The target is a DUF4440 domain-containing protein from Verrucomicrobiota: MFNSPQVVLAAWLDGVNAGEADRLLELYAEGSVLVPTFSEKILNDRVGIEAYFLGLSKRGVSRVTLKEGTLNVLELANGVFALAGLYDWKFQDGELVKARFTFTVNVHKASPITHHHSSVLPRSDS

The starting binder is an antibody Fv: VH: EVQLVESGGGLVQPGGSLRLSCAASGFTLSLDRMHWVRQAPGKGLEWVASIFAVLGRIYYADSVKGRFTISADTSKNTAYLQMNSLRAEDTAVYYCARIGWITNLGMDYWGQGTLVTVSS VL: DIQMTQSPSSLSASVGDRVTITCRASQSIGWWLAWYQQKPGKAPKLLIYSGDELQSGVPSRFSGSRSGTDFTLTISSLQPEDFATYYCQQDYRYPYTFGQGTKVEIK

Folding the sequences together gives this model.
């Protein structure tokens, strides 16, 4: 149960920045779908989602930050929200990957994330 | 405009109590990590306590555990530091500061500080 | 706890000088390091976050870098308003810890 969709996003950011795949997994509903930035697979079960976040920890994710002013929140139904925004992924070697996301969340659920799409920003030049 | 204003400092005897307030404006305090950082006269910065009210997380420096209590009143957009069993070594300017959960950039806004003097 | 060892504790410099301040973490903190500037009687001001990211409104003469657990703040050409005390701080794990500070004084 979450008071707002922003609380769900805060919990997600806290979990990924702590490197705690089990805590992140608890936010994802059974049957949820993750379309991840750092894998070619669409992940539709909890085993796959857990493996993805464990793999990010091994790859050396250091810090994920939401880009100020980019969060948009849309209520779809009572307690169901779409969130969209930009976040930056910084790795231990200093690599910075700029990405965009959507989350679909139901704040009435203990595992509120039902869909999460994340992708690298399109190139603005070459 | 983001603003933090501390109040409640003053002179107190050892063993006494004070309650500091940090009134926030220009943002919703409950969504940010709020911190108390102190600076003894002529000394460096020391982190004291943090609250992330939306996730129910609270942390204390070992030097203040059991004596200080950090809290937040979201209806008043205000954080508090209840300081009990005060000691001479607690004498410092106390700052409140925030880390925005959205920005997650470090302590990007600080109050002006409030002086606590613990002396016989 | 993670100790932050800052050096030097003070330095004297002239306007236009390149100034370098270092900060070493006692264990790995990744990029979870911030730099602050503090002038007498004022609250600290955030300069650099995530080890090398410049805070909005901070002049580009300030920069940060990392090599392992060693972090550096550089002021490329010191200005009159840069005479202050500088602190590093790790925000990786509680308790959050600051370096002891580096006072930059006019020569």
């Amino acid at each position: 149960m979450f008071n707002s969709p922003q609380v769900v996003l805060a919990a997600w950011l806290d979990g990924v920045n702590a490197g705690e795949a089990d805590r992140l997994l608890e936010l994802y509903a059974e049957g949820s779908v993750l379309v991840p930035t750092f894998s070619e697979k669409i992940l539709n079960d909890r085993v796959g989602i857990e493996a993805y976040f464990l793999g990010l920890s091994k790859r050396g994710v250091s810090r994920v930050t939401l880009k100020e002013g980019t969060l948009n929140v849309l209520e779809l139904a009572n307690g169901v929200f779409a969130l969209a925004g930009l976040y930056d992924w910084k790795f231990q070697d200093g690599e910075l990957v700029k990405a965009r996301f959507t989350f679909t969340v139901n704040v009435h659920k203990a595992s509120p994330i039902t869909h999460h799409h994340s992708s690298v920003l399109p190139r603005s030049d070459s | 405009e983001v603003q933090l204003v501390e109040s409640g400092g003053g002179l107190v005897q050892p063993g006494g109590s004070l309650r500091l307030s940090c009134a926030a404006s220009g943002f919703t305090l409950s969504l940010d990590r709020m911190h108390w950082v102190r600076q003894a006269p002529g000394k460096g910065l020391e982190w004291v306590a943090s609250i992330f009210a939306v996730l129910g997380r609270i942390y204390y420096a070992d030097s203040v555990k059991g004596r200080f209590t950090i809290s937040a009143d979201t209806s008043k957009n205000t954080a508090y530091l209840q300081m009990n069993s005060l000691r001479a070594e607690d004498t410092a300017v106390y700052y409140c500061a925030r880390i925005g959960w959205i920005t997650n950039l470090g302590m990007d806004y600080w109050g002006q500080g409030t002086l606590v003097t613990v002396s016989s | 706890d993670i100790q932050m060892t800052q050096s030097p504790s003070s330095l004297s410099a002239s306007v236009g000088d390149r100034v370098t301040i270092t900060c070493r973490a006692s264990q790995s903190i990744g990029w979870w390091l911030a730099w602050y500037q503090q002038k007498p009687g004022k609250a600290p001001k955030l300069l650099i976050y995530s080890g090398d990211e410049l805070q909005s409104g901070v002049p580009s003469r300030f920069s940060g870098s990392r090599s392992g657990t060693d972090f550096t703040l550089t002021i490329s050409s010191l200005q009159p308003e840069d005479f202050a005390t500088y602190y590093c701080q790790q925000d990786y794990r509680y308790p959050y810890t600051f370096g002891q500070g580096t006072k930059v004084e006019i020569k």

Residues are numbered sequentially along each chain, without an antibody numbering scheme. The target site spans a helical face around Ala10 and Asp14, strands bearing Arg63, Leu66 and Lys90, and loops containing Glu68 and Gln92. All structures and binding effects here are computed predictions, not laboratory measurements.

## Heavy-chain 102 and light-chain 32

Does heavy-chain Ile102→Glu + light-chain Trp32→Lys make the association less stable? Yes, predicted stability falls relative to the starting design. Glu102 still rests against target Leu66 and adds a backbone hydrogen bond to it. Lys32 bonds to the backbone of target Asn17 and Ser62 but loses tryptophan's packing against those residues and Arg63. Neither mutation can be blamed individually.

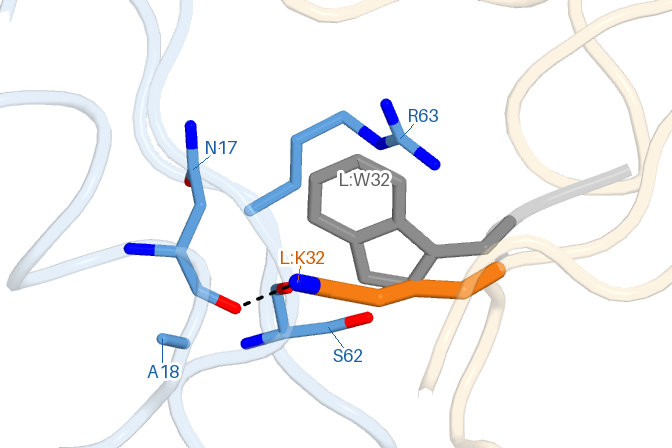
Light-chain Trp32→Lys, with the old side chain gray, the new one orange, and target Asn17, Ala18, Ser62 and Arg63 blue. Each close-up shows one of several predicted models, with close polar atoms joined by dashes; only those that persist from model to model count as bonds in the text.

## Heavy-chain 33

If we introduce heavy-chain Arg33→Leu, should we expect improvement? No, expect a steep decline. This CDR-H1 arginine forms a salt bridge with target Asp14, which uncharged leucine cannot do. The candidate has no reliably predicted binding arrangement, suggesting that the charge pair helps anchor the antibody.

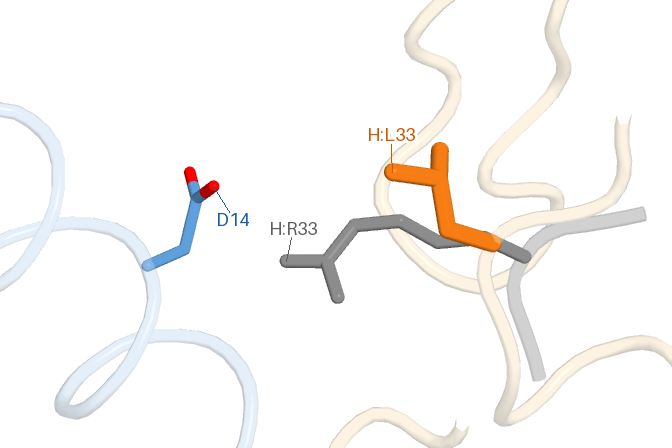
Heavy-chain Arg33→Leu beside target Asp14.

## Heavy-chain 105

Would heavy-chain Leu105→Gly compromise the binder's hold? Unlikely; the predicted hold tightens. Both residues only graze target Arg63 from CDR-H3, but removing the side chain may let the neighbors settle. Heavy-chain Leu31 and Phe52 now pack against target Val7 and Asp14 respectively, and light-chain Ser50 against Arg63. This candidate becomes the current lead.

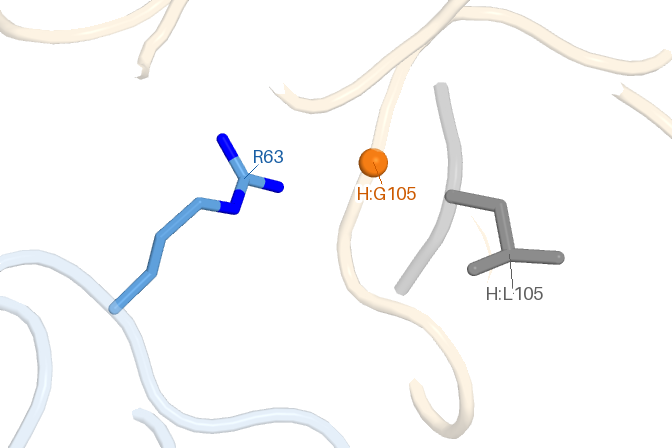
Heavy-chain Leu105→Gly beside target Arg63.

## Heavy-chain 34 and 102

Would heavy-chain Met34→Ile + Ile102→Gln bind less well than the current lead? No, it is predicted to bind better, and both mutations are kept. Position 34 has no lasting target contact either way. Gln102 retains the packing and backbone hydrogen bond that isoleucine makes with target Leu66 in the preceding lead. These contacts neither explain the gain nor identify the mutation responsible.

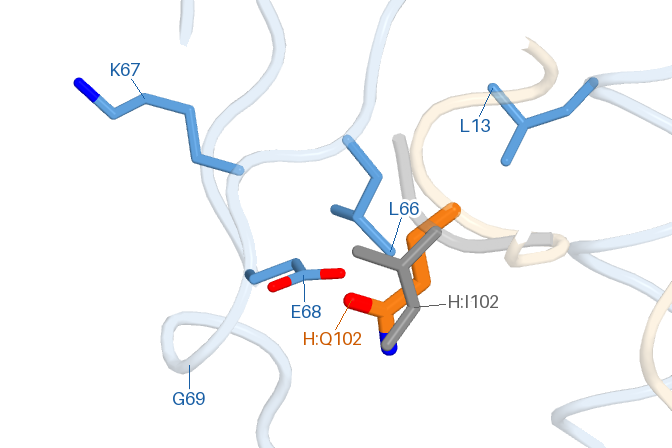
Heavy-chain Ile102→Gln near target Leu13, Leu66, Lys67, Glu68 and Gly69.

## Heavy-chain 100

Is heavy-chain Gly100→Arg likely to make the binder stickier? Yes, the prediction is stickier. Glycine makes no sustained contact, whereas arginine reaches from CDR-H3 to form a salt bridge with target Glu68, a plausible source of the gain. Heavy-chain Asn104 also gains packing against target Asn17. Arg100 joins the current lead.

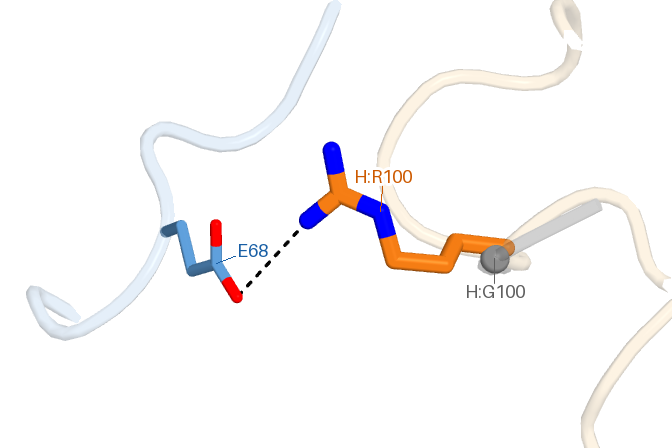
Heavy-chain Gly100→Arg beside target Glu68.

## Light-chain 32

Consider light-chain Trp32→Lys alone. Does it raise, lower or preserve binding? It preserves predicted binding, and the current lead stays. In CDR-L1, lysine trades tryptophan's packing and its bond to target Ser62 for a bond to the backbone of target Asn17. New contacts from heavy-chain Thr103 and Asn104 may compensate. This casts suspicion on heavy-chain Glu102 in the earlier pair, although the background has since changed.

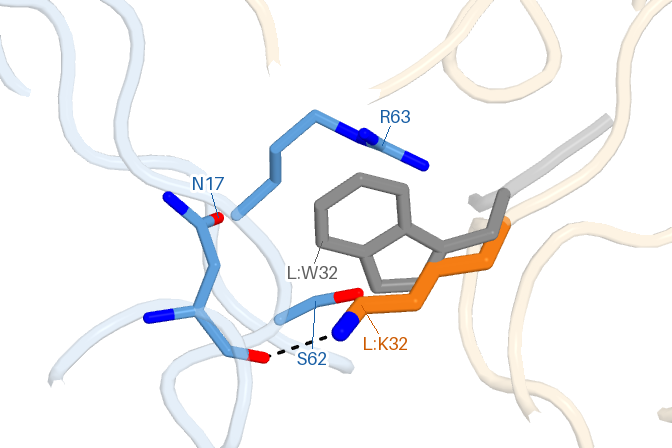
Light-chain Trp32→Lys near target Asn17, Ser62 and Arg63.

## Heavy-chain 54

Does heavy-chain Val54→Trp make the association less stable? Yes, the modelled complex is less stable. Both side chains lie against target Val7, but with tryptophan, heavy-chain Arg57 loses its salt bridge to target Asp14. The bulky ring may shift CDR-H2, which carries both binder residues.

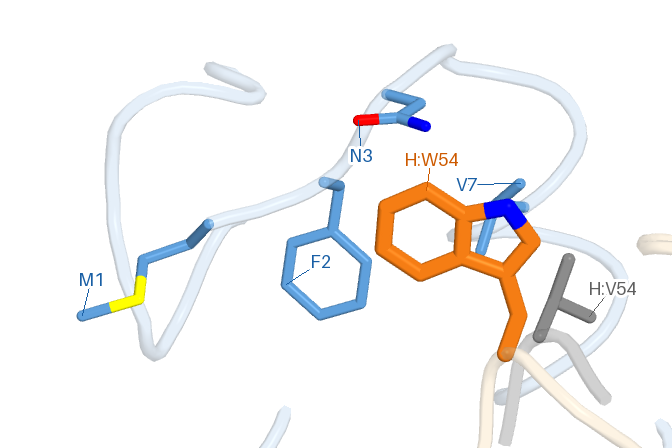
Heavy-chain Val54→Trp near target Met1, Phe2, Asn3 and Val7.

## Histidine at heavy-chain 55

Should we expect heavy-chain Leu55→His to improve the binder? No, expect a large decline. Histidine keeps this CDR-H2 leucine's packing against target Ala11 and Asp14 and adds a hydrogen bond to Asp14. The contacts alone do not explain the drop, though a polar ring may be costly to bury against alanine.

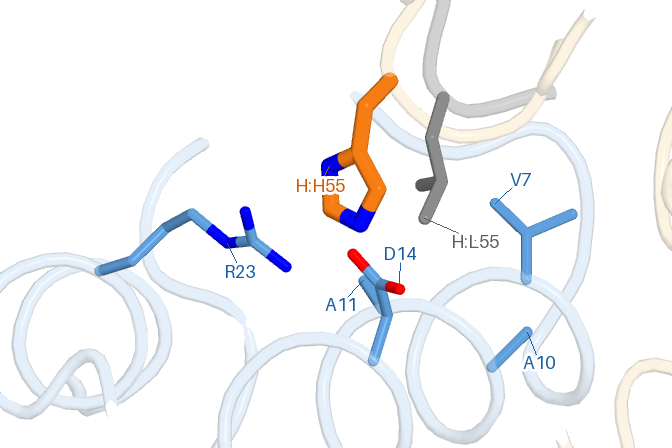
Heavy-chain Leu55→His near target Val7, Ala10, Ala11, Asp14 and Arg23.

## Serine at heavy-chain 55

Would heavy-chain Leu55→Ser compromise the hold? Yes, the predicted hold weakens greatly. Serine loses the packing against target Ala11 and only brushes Asp14, so it is probably too small and polar to cover this part of the helix. Heavy-chain Arg57 gains a salt bridge to target Glu20, apparently without making up the loss.

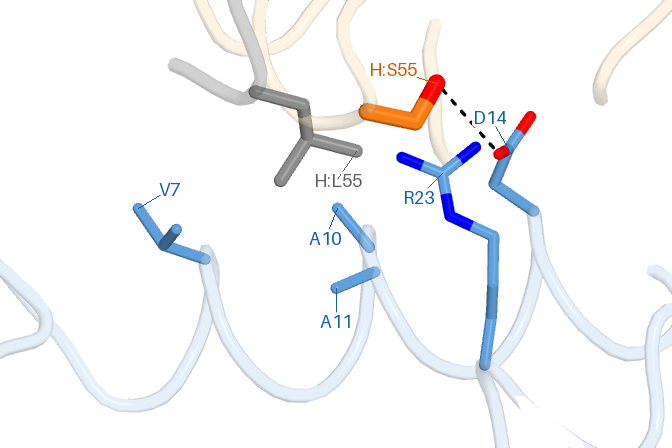
Heavy-chain Leu55→Ser near target Val7, Ala10, Ala11, Asp14 and Arg23.

## Light-chain 91

Would light-chain Asp91→Gly bind less well than the current lead? Yes, far less well in the prediction. Glycine removes the CDR-L3 salt bridge to target Arg63, and no dependable model of the complex emerges. The lost charge is a likely cause, though extra loop flexibility could contribute.

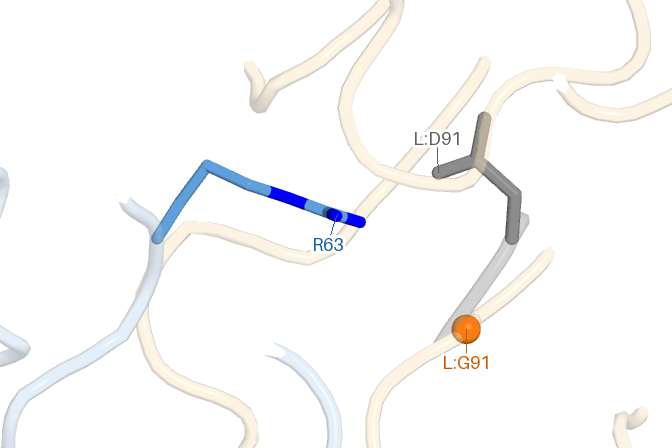
Light-chain Asp91→Gly beside target Arg63.

## Heavy-chain 101

Is heavy-chain Trp101→Phe likely to make the binder stickier? No, predicted binding is about the same, so tryptophan stays. It spans a hydrophobic patch of target Leu9, Ala10, Leu13, Leu66 and Leu71, while phenylalanine packs only against Ala10 and Leu13. Covering that part may suffice, perhaps helped by new packing of heavy-chain Thr103 against target Thr65.

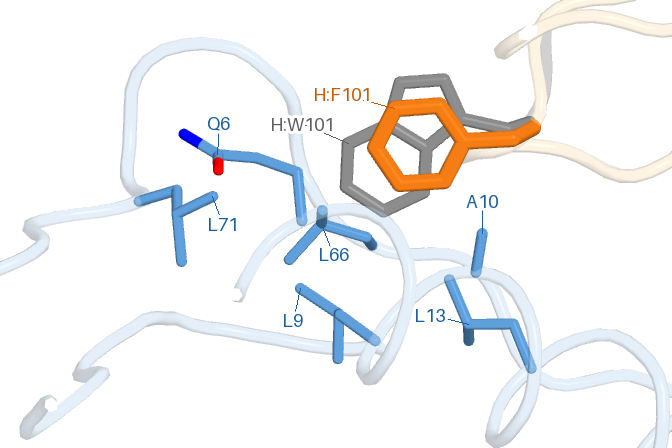
Heavy-chain Trp101→Phe near target Gln6, Leu9, Ala10, Leu13, Leu66 and Leu71.

## Light-chain 52

Consider light-chain Asp52→Trp. Does it raise, lower or preserve binding? It lowers predicted binding. Tryptophan replaces a CDR-L2 salt bridge to target Lys90 with packing against Lys90 and Leu96. An opposite charge seems to serve this lysine better than added hydrophobic surface.

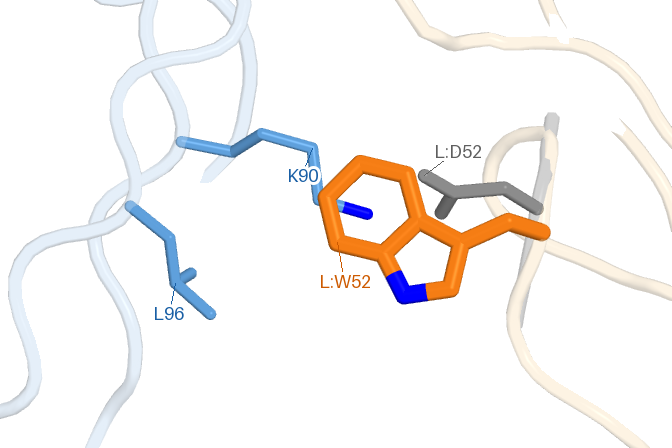
Light-chain Asp52→Trp near target Lys90 and Leu96.

## Heavy-chain 33 and light-chain 50

Does heavy-chain Arg33→Glu + light-chain Ser50→Gln make the association less stable? Yes, computed stability drops. Glu33 puts a negative charge beside target Asp14 where there was a salt bridge. Gln50 stays against target Arg63 and gains a hydrogen bond to Thr65, but loses serine's bond to Lys90. Light-chain Glu53 and Asp91 also lose their salt bridges to target Lys90 and Arg63. Repulsion is a plausible cause, but either mutation could contribute.

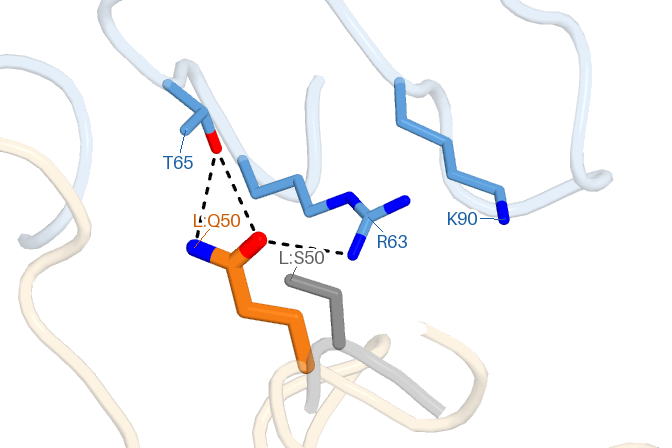
Light-chain Ser50→Gln near target Arg63, Thr65 and Lys90.

## Heavy-chain 105 again

If we introduce heavy-chain Gly105→Leu, should we expect improvement? No, expect a decline. The restored leucine packs against target Arg63 and Thr65, where glycine hardly makes contact. However, light-chain Ser50 loses its contacts with Arg63, and light-chain Trp31 its bond to target Ser62. Together with the earlier forward mutation, this suggests that leucine crowds the light chain's approach.

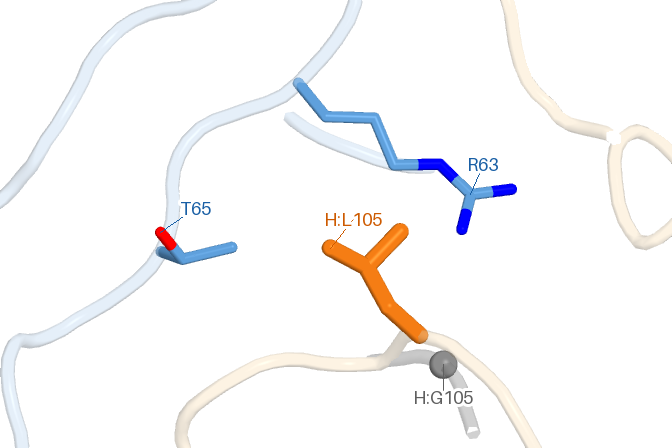
Heavy-chain Gly105→Leu near target Arg63 and Thr65.

## Heavy-chain 104

Would heavy-chain Asn104→Gln compromise the hold? Unlikely; the predicted hold stays about the same. The longer amide keeps the hydrogen bond to target Asn17, packs against Leu13 instead of Asn17, and bonds to the backbone of Asp14. Either amide seems to suit this spot, and the current lead keeps asparagine.

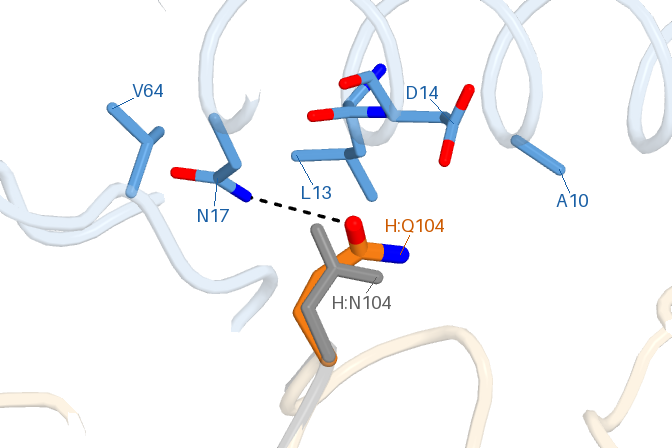
Heavy-chain Asn104→Gln near target Ala10, Leu13, Asp14, Asn17 and Val64.

## Heavy-chain 31 and 55

Would heavy-chain Leu31→His + Leu55→Ala bind less well than the current lead? Yes, it is predicted to bind much less well. His31 packs against target Val7, which leucine only skims in the current lead. Ala55 gives up the packing against target Ala11 and Asp14. The resemblance to the serine candidate points toward position 55, but the mutations are not tested separately.

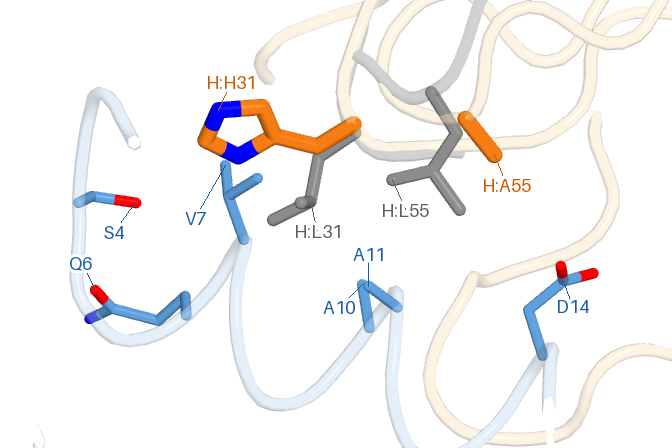
Heavy-chain Leu31→His + Leu55→Ala near target Ser4, Gln6, Val7, Ala10, Ala11 and Asp14.

## Tyrosine at heavy-chain 55

Is heavy-chain Leu55→Tyr likely to make the binder stickier? No, it is predicted to be less sticky, though the drop is smaller than with histidine or serine. Tyrosine packs against target Ala11 and bonds to the backbone of Ala10 and Ala11, but loses the packing against Asp14. Taken together, the substitutions suggest that both leucine's shape and its nonpolar character matter.

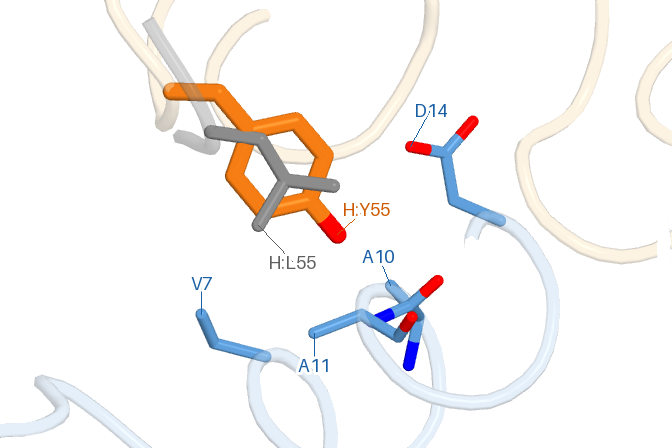
Heavy-chain Leu55→Tyr near target Val7, Ala10, Ala11 and Asp14.

## What the predictions favor

The best candidate carries heavy-chain Met34→Ile + Gly100→Arg + Ile102→Gln + Leu105→Gly and is predicted to bind far better than the starting design: VH: EVQLVESGGGLVQPGGSLRLSCAASGFTLSLDRIHWVRQAPGKGLEWVASIFAVLGRIYYADSVKGRFTISADTSKNTAYLQMNSLRAEDTAVYYCARIRWQTNGGMDYWGQGTLVTVSS VL: DIQMTQSPSSLSASVGDRVTITCRASQSIGWWLAWYQQKPGKAPKLLIYSGDELQSGVPSRFSGSRSGTDFTLTISSLQPEDFATYYCQQDYRYPYTFGQGTKVEIK

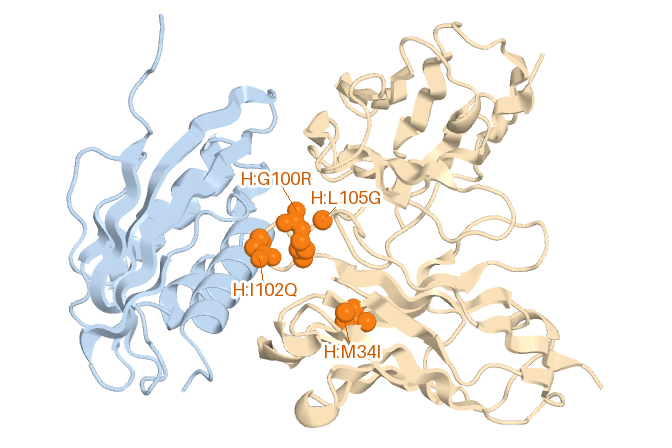
The final complex, with the target pale blue, the binder pale orange, and side chains that differ from the start as orange spheres.

The predictions favor meeting this target's charges with their opposites. Heavy-chain Arg33 and Arg57 pair with target Asp14, and heavy-chain Arg100 with Glu68. Light-chain Asp91 pairs with target Arg63, and light-chain Asp52 and Glu53 with Lys90.

Around these pairs, they favor leucine at heavy-chain 55 against target Ala11, valine over tryptophan at 54, an aromatic ring at 101 over target Ala10 and Leu13, either amide at 104 beside target Asn17, and glycine at 105. Light-chain Trp31 covers target Lys90, Gln92 and Gly94 but is never varied, while its neighbor at 32 tolerates lysine in the current lead.

The changes to avoid, by these predictions, are removing the charge at heavy-chain 33 or light-chain 52 or 91, adding bulk at heavy-chain 54 or 105, and exchanging heavy-chain Leu55 for a small or polar side chain, even one that adds hydrogen bonds.